The binder covers a patch of galactosylgalactosylxylosylprotein 3-beta-glucuronosyltransferase where a short beta strand runs into a helix, with another helix and several loops close by. The patch mixes aliphatic and aromatic side chains with polar and basic ones. A 63-residue minibinder lays one of its own strands alongside the target's, and the two pair through backbone hydrogen bonds.

Target sequence: SLQMRTTHKVSVWPVGLVGGRRYERPLVENGKVVGWYTGWRADRPFAIDMAGFAVSLQVILSNPKAVFKRRGSQPGMQESDFLKQITTVEELEPKANNCTKVLVWHTRTEKVDLGNEPKYQLDTVKIEV

Starting binder: MRLVPWRILRREGDRAHLDVAGRRVTIPASLVIPDERRPYMDPSLARDDDGNLFWLVYPPENN

This is the structural model for those sequences.
């Protein structure tokens, strides 16, 4: 359809235990991502961890040339190199209460090995912003 | 979000044909099939409360 409905969604949220910090998160004002809270290369186009976003199936289908190039990207740029092919920062959908709740951690624990459990746990962490 | 079943039906070059909750779709193979340079890919498909399907492109890994 050529309707005015939004058909492209990429959701973003905080990730705990990355970059030597307790968390990284998108900075959100008025429901929009406006920047990045991170200890590493905040000047990246999308300064977000690989575990910190999800891509709607519609976005993937609409961008058939967008590929994930782990070895073809400079270190730390895989997320940005992929996301710039399919979206912009202004189009991102902040989740987890405007990115103020850490529900996912980048850890060696069993989150991945517990296949039937959600990969994002409903933990609440105070954010001092 | 809740996990949704999906599976690879076949690969044709750089494309992957999937069954996603009973729907047939074709997407780039690089998004769903690990290769020898990226053996840790383990994407998941999830549905939000509004019924939209999302790929969780890459689960957390140790560094």
């Amino acid at each position: 359809s050529l309707q005015m409905r939004t058909t492209h969604k990429v959701s973003v949220w905080p990730v705990g235990l990355v970059g030597g910090r307790r968390y990284e998160r998108p900075l959100v004002e008025n429901g929009k991502v406006v920047g990045w809270y991170t200890g590493w290369r905040a000047d990246r186009p999308f300064a977000i961890d690989m575990a910190g976003f999800a891509v709607s199936l519609q976005v993937i289908l609409s961008n058939p040339k967008a590929v994930f190039k782990r070895r073809g990207s400079q270190p730390g740029m895989q997320e940005s190199d992929f996301l710039k092919q399919i979206t912009t920062v202004e189009e991102l959908e902040p989740k987890a209460n405007n990115c103020t709740k850490v529900l996912v951690w980048h850890t060696r624990t069993e989150k991945v090995d517990l296949g039937n459990e959600p990969k994002y746990q409903l933990d609440t962490v105070k954010i001092e912003v | 979000m809740r996990l949704v079943p999906w599976r690879i039906l076949r690969r044709e070059g750089d494309r992957a044909h999937l069954d996603v909750a009973g729907r047939r779709v074709t997407i780039p193979a690089s998004l769903v099939i690990p290769d020898e340079r990226r053996p840790y890919m383990d994407p998941s498909l999830a549905r939000d409360d509004d019924g939209n399907l999302f790929w969780l492109v890459y689960p957390p890994e140790n560094n």

Every structure here, like every gain, loss or tie in binding, is computed rather than measured. Each variant is built on the running best, which at first is the starting binder.

## Variant 1: R38N and N63Q

R38N and N63Q leave the binder's predicted hold on the target about as it was. The binder's loop residue Arg38 rests against the target's Phe68, while the shorter Asn38 only grazes the target's Gln78. At the binder's tail, Asn63 brushes target His106 and Arg108, and Gln63 finds no lasting partner. The binder shifts position, and neither swap is kept.

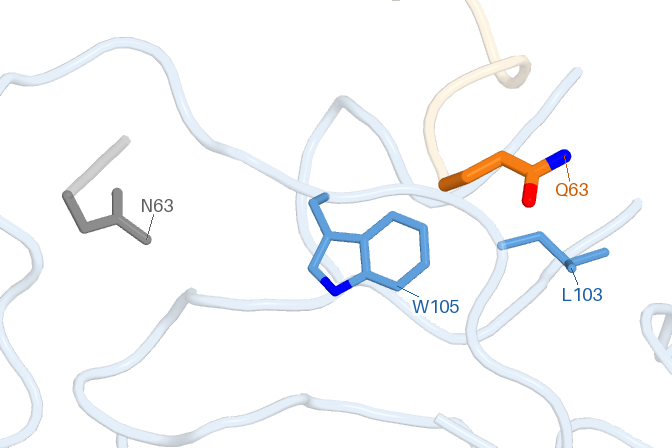
N63Q near target Leu103 and Trp105, with the old side chain gray, the new one orange and target residues blue. Throughout, dashed lines are the polar contacts of just the one model drawn; only those that persist from model to model count as bonds in the text.

## Variant 2: R37M and L56E

Per the model, R37M with L56E probably lowers affinity. Methionine removes the positive charge that binder Arg37 holds near target Arg71, while glutamate puts a negative charge where binder Leu56 lies against target Trp13. The binder can no longer be placed reliably. Charging a nonpolar contact is the likelier culprit, though the pair cannot establish that, and both swaps are dropped.

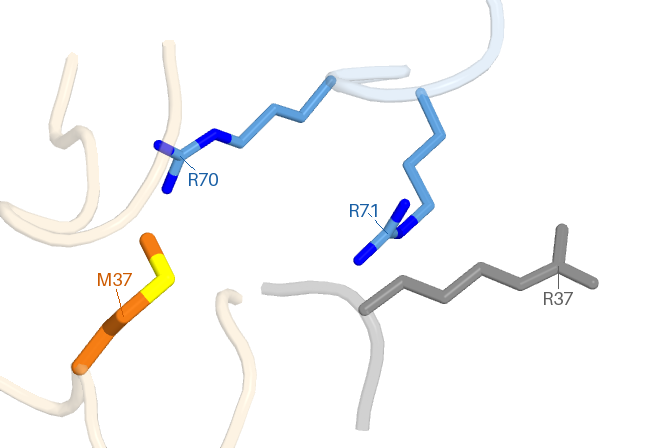
R37M beside the target's Arg70 and Arg71.

## Variant 3: R37D and Y40D

The R37D and Y40D swaps help predicted binding. Binder Asp37 lightly touches the target's Lys69, Arg70, Arg71 and Gln78, replacing an arginine that crowded a like charge. Binder Tyr40 has no regular partner, whereas Asp40 just reaches target Arg108. The binder's Arg38 also gains a hydrogen bond to the backbone of target Lys69. An acidic loop plausibly suits these basic surroundings, though the credit cannot be divided. This becomes the running best.

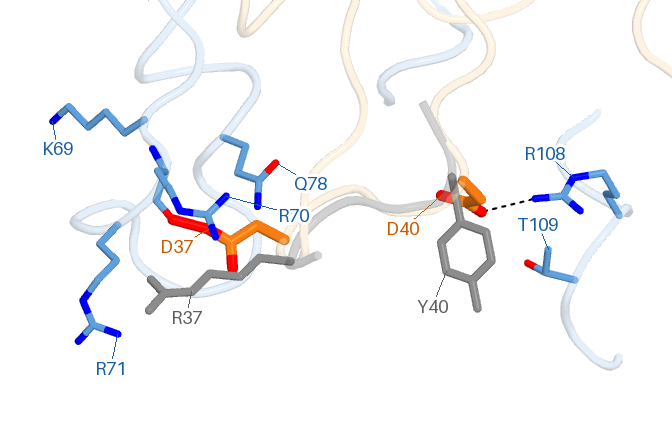
R37D and Y40D with the target's Lys69, Arg70, Arg71, Gln78 and Arg108.

## Variant 4: L45K

L45K leaves the modelled hold far looser than that of the running best. Leu45, on the binder's fourth strand, has no consistent contact with the target, yet with lysine there the binder finds no dependable placement. The contacts do not explain this; perhaps the charge disturbs nonpolar packing within the binder or beside the interface. Leucine stays.

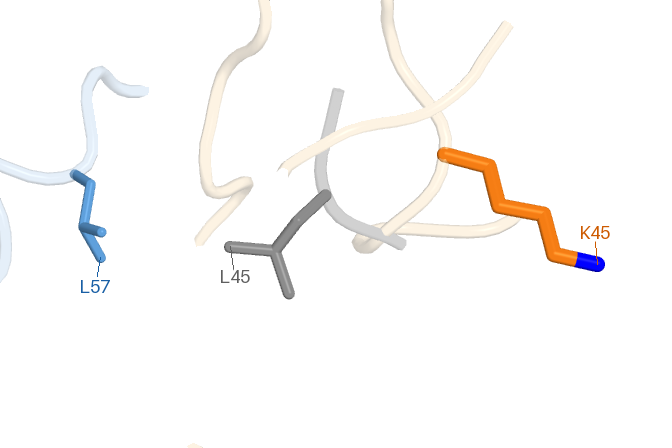
L45K and the target's Leu57.

## Variant 5: V57P

According to the model, V57P probably boosts affinity by a large margin. Binder Val57, just past the pairing strand, sits against the target's Met50 and Phe68. Proline keeps both and adds target Phe53. Its ring may fit this hydrophobic cluster more snugly while stiffening the backbone where the strand ends.

Elsewhere, binder Met1, Asn52 and Trp55 gain packing against target Ala54, Thr7 and Val55, respectively. Binder Pro28, Leu31 and Arg38 let go of target Val67, Phe68 and Lys69, in that order. V57P joins the running best.

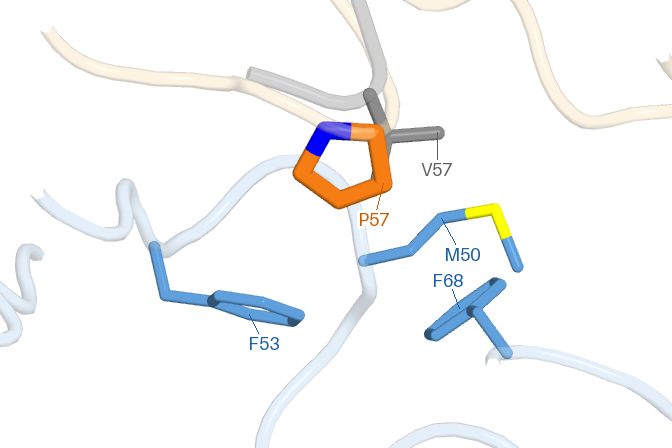
V57P among the target's Met50, Phe53 and Phe68.

## Variant 6: R15K and L31R

The R15K and L31R swaps badly hurt predicted binding. In the running best, binder Arg15 hydrogen-bonds to the backbone of target Pro64, and binder Leu31 nestles against Ile60 and Phe82 on the target's helices. The variant has no convincing bound arrangement. Pushing arginine into that greasy spot is a likely cause, although the lysine may contribute. Neither is kept.

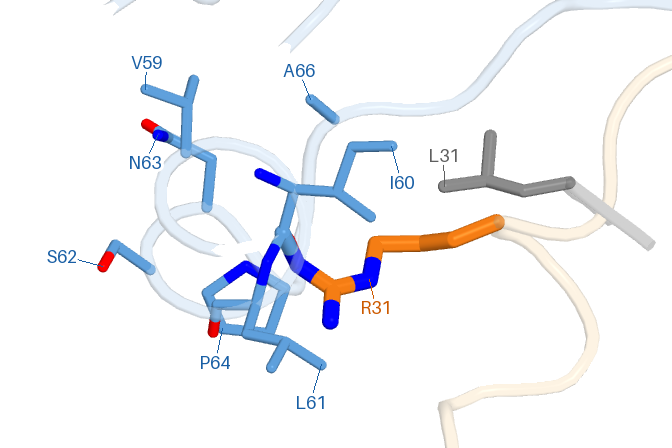
L31R near the target's Ile60, Leu61, Pro64 and Ala66.

## Variant 7: V25I and D37E

V25I and D37E leave the computed grip much the same. Binder Val25 hardly reaches target Leu57, while the larger isoleucine settles against it. Binder Asp37 only skims target Arg70, whereas Glu37 makes a backbone hydrogen bond with it and a salt bridge with target Arg71. These extra contacts bring no clear advantage, so the running best stands.

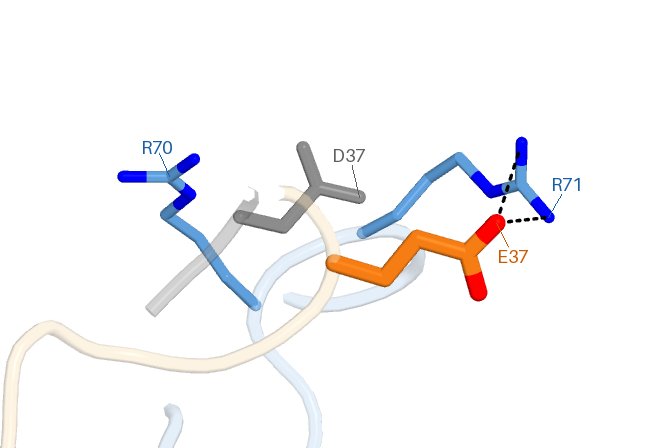
D37E alongside the target's Arg70 and Arg71.

## Variant 8: L56E

Per the model, L56E alone probably lowers affinity sharply. Leu56, on the binder's pairing strand, covers the target's Trp13 and Ala54, and with glutamate there the complex becomes uncertain. A carboxylate is costly to strip of water, and these nonpolar partners presumably offer little in return. That supports the suspicion raised by variant 2, and leucine stays.

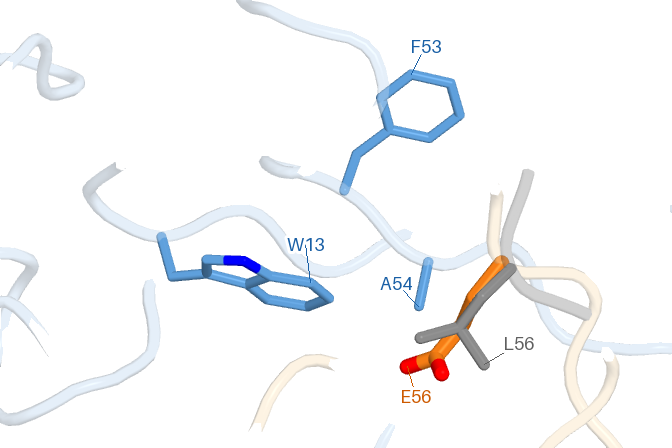
L56E with the target's Trp13, Phe53 and Ala54.

## Variant 9: L45Y

The L45Y swap is about neutral for predicted binding. Binder Leu45 by now grazes target Leu57, and tyrosine does likewise. The binder shifts: its Ser30 meets target Phe68, while its Leu56 leaves target Trp13 and its Pro57 leaves Phe68. Set beside L45K, this suggests that the position accepts bulk more readily than a positive charge. The swap is not carried forward.

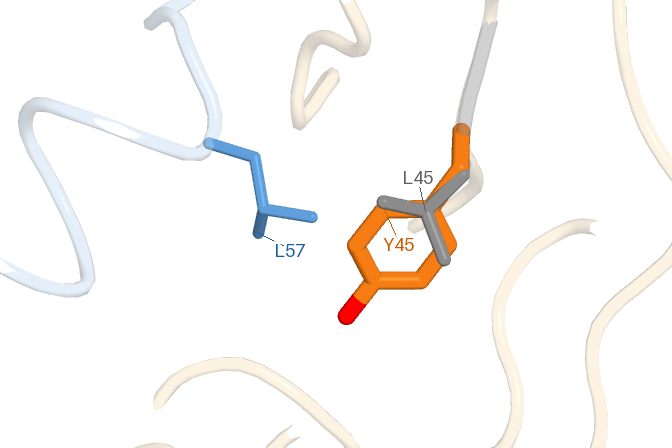
L45Y next to the target's Leu57.

## Variant 10: T26S and L31E

T26S and L31E leave the expected hold far looser than that of the running best. Binder Thr26 makes only glancing contact with target Leu61, while binder Leu31 lies against target Ile60 and Phe82. No trustworthy placement emerges after the swaps, and both are discarded. Either charge at position 31 has now accompanied a large predicted loss, pointing to a need for a nonpolar side chain, though neither is tested alone.

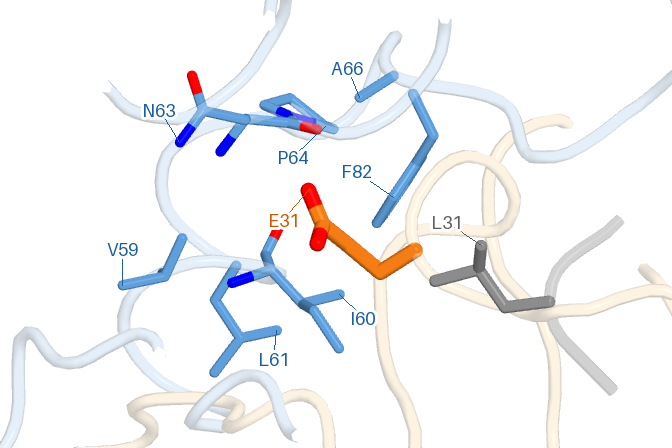
L31E near the target's Ile60, Leu61, Pro64 and Phe82.

## Variant 11: D37E

In the model, D37E by itself probably does little to affinity. The binder's longer glutamate trades a faint touch on target Arg70 for a salt bridge with Arg71, while binder Glu61 loses a hydrogen bond to target Thr107. Salt bridges on loops often compete with water, which may be why this one adds so little. Asp37 remains.

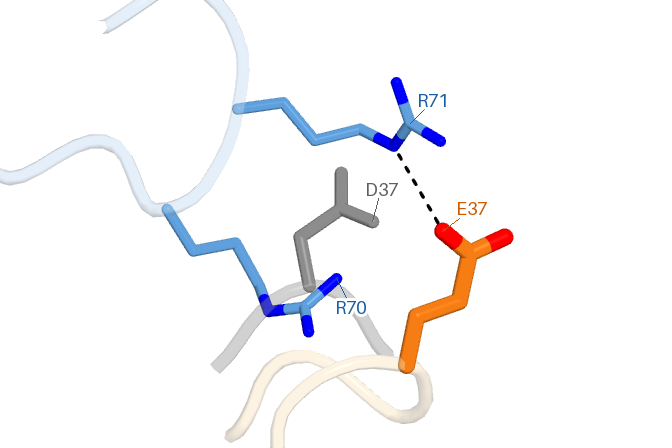
D37E shown with target residues Arg70 and Arg71.

## Variant 12: P28I and D40S

The P28I and D40S swaps hurt computed binding. Binder Ile28 leans on target Pro64 just as the proline does. Binder Asp40 now rests against target Met50, a contact that serine gives up for a light touch on target Arg108. The cost could lie in that lost packing, the lost negative charge or the lost rigidity of proline. Both swaps are set aside.

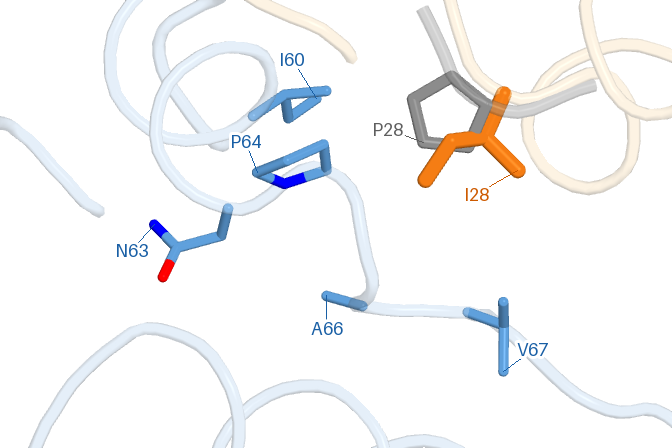
P28I by the target's Ile60, Asn63, Pro64, Ala66 and Val67.

## Variant 13: N62Y

N62Y leaves the predicted hold essentially unchanged. Binder Asn62 scarcely meets target Leu103, whereas the tyrosine ring lies against it. Binder Leu31 also regains target Phe68, binder Arg38 hydrogen-bonds to target Gln78, and binder Glu61 forms a salt bridge with target Arg108. Pinning down a flexible tail may cost as much as these contacts return. The running best is unchanged.

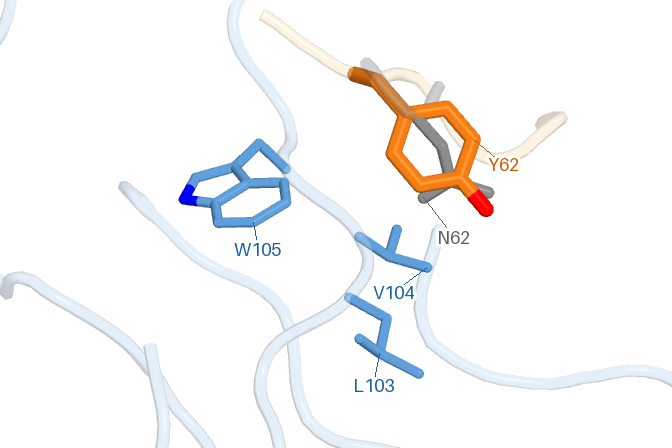
N62Y with the target's Leu103, Val104 and Trp105.

## Variant 14: L45F and F54V

Per the model, L45F with F54V probably raises affinity. On the binder's pairing strand, Phe54 touches the target's Lys9, Ala54, Val55 and Ser56. The smaller valine keeps Ala54 and Val55 and picks up target Thr7. Binder Phe45, like the leucine before it, only brushes target Leu57.

Binder Val25, Asp37 and Met41 settle onto target Leu61, Arg70 and Met50, respectively, while binder Met1 parts from target Ala54 and binder Glu61 from target Thr107. Valine's liking for strands may help, as may fuller packing around Phe45, but neither swap is isolated. Both enter the running best.

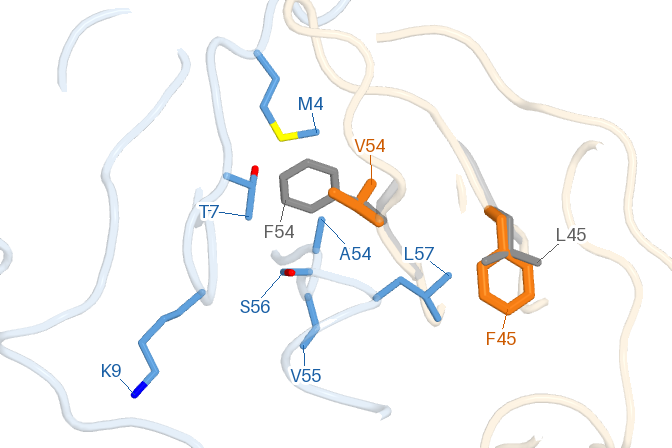
F54V and L45F with the target's Thr7, Lys9, Ala54, Val55, Ser56 and Leu57.

## Variant 15: L31V and Y58I

The L31V and Y58I swaps are roughly neutral for modelled binding. Binder Leu31 spans the target's Ile60, Phe68 and Phe82, while valine reaches only Phe82. Binder Ile58 keeps the tyrosine's target partners, Met50, Ala51 and His106, and binder Asp37 loses its packing against target Arg70. Smaller nonpolar side chains seem tolerable at both sites, but neither is adopted.

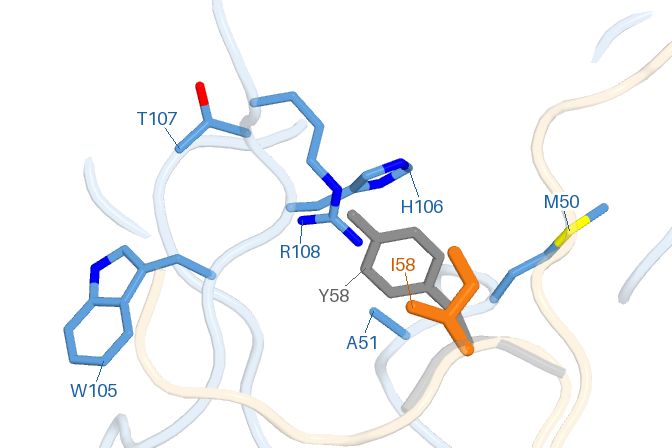
Y58I near the target's Met50, Ala51, Trp105 and His106.

## Variant 16: D37P and R38D

D37P and R38D leave the expected grip level with the running best. Binder Asp37 engages target Arg70 and forms a salt bridge with Arg71, while proline merely skims Arg70. Next door, replacing binder Arg38 with aspartate trades contact with target Met50 for packing and a salt bridge with Arg70. Binder Asp35 adds hydrogen bonds to the backbones of both target arginines, and binder Ser30 meets target Phe68. The acid can apparently move along the loop, though these swaps are not retained.

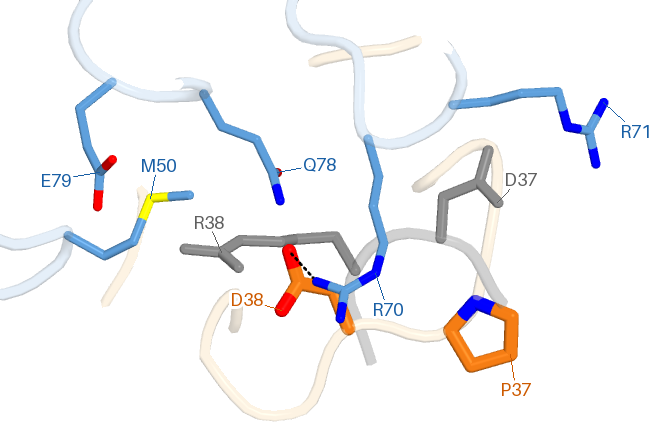
R38D and D37P among the target's Met50, Arg70, Arg71, Gln78 and Glu79.

## Variant 17: L31F and D40V

By the model's estimate, L31F with D40V probably does not alter affinity much. Binder Phe31 keeps target Ile60 and Phe82 and exchanges Phe68 for Val67, which binder Pro28 also reaches. Binder Asp40 here only grazes target Met50 and His106, and valine grazes Met50 alone. Packing is lost between binder Asp37 and target Arg70, and between binder Trp55 and target Phe82. Position 31 again seems forgiving of size, and the running best stays.

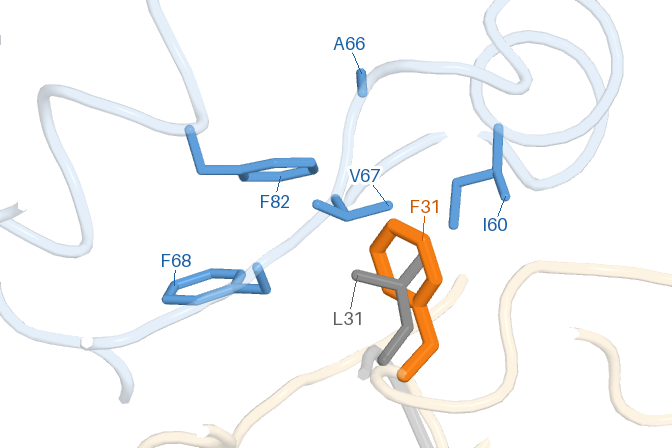
L31F with the target's Ile60, Ala66, Val67, Phe68 and Phe82.

## Variant 18: R38M

The R38M swap makes little difference to predicted binding. Binder Arg38 lies against target Met50, whereas Met38 hydrogen-bonds through its backbone to target Arg70. The backbones of binder Glu36 and Asp37 also form new bonds to Arg70, although Asp37 no longer packs there, and binder Pro39 meets target Phe68. The loop seems to have several comparable arrangements, and the swap is left behind.

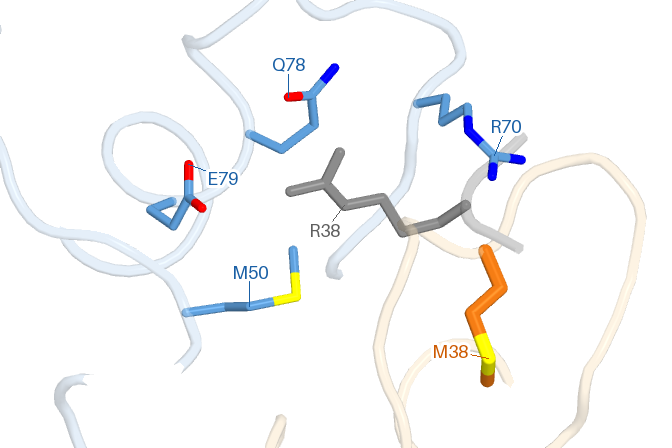
R38M beside the target's Met50, Arg70, Gln78 and Glu79.

## What this target wants

The best design overall is variant 14, which carries R37D, Y40D, L45F, F54V and V57P and is predicted to bind far better than the start.

Final binder: MRLVPWRILRREGDRAHLDVAGRRVTIPASLVIPDEDRPDMDPSFARDDDGNLVWLPYPPENN

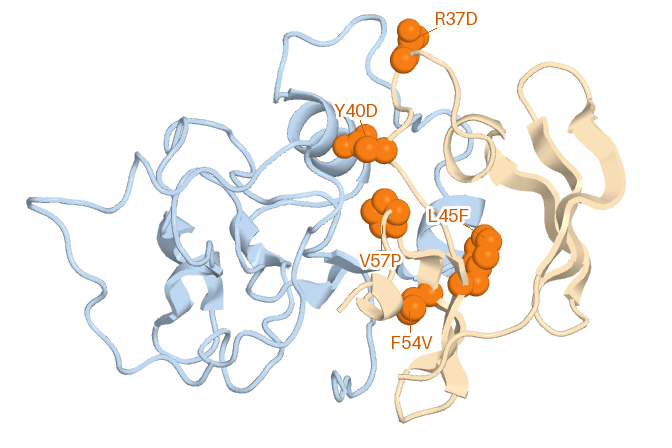
The whole final complex, with the target pale blue, the binder pale orange and side chains that differ from the start as orange spheres.

The predictions favor a paired strand surrounded by nonpolar side chains. Binder Leu53 and Trp55 make backbone hydrogen bonds to target Leu57 and Val55, and the tryptophan also lies against target Ile60, Phe68 and Phe82. Leucine at binder position 56 covers target Trp13. Proline at 57, the only swap to bring a predicted gain by itself, fits against target Met50, Phe53 and Phe68. Valine at binder position 54 is favored together with phenylalanine at 45, and position 58 appears to accept tyrosine or isoleucine.

Facing the target's helices, binder position 31 does best with a hydrophobic side chain, with some latitude in size. Near the target's Arg70 and Arg71, the predictions favor an acidic binder loop across positions 37 to 40, although no particular salt bridge seems essential.

The computed results argue against glutamate at binder position 56, lysine at 45 and probably either charge at 31. They also discourage replacing binder Pro28 and Asp40 together, and they show little reward for simply adding contacts at the loop or tail.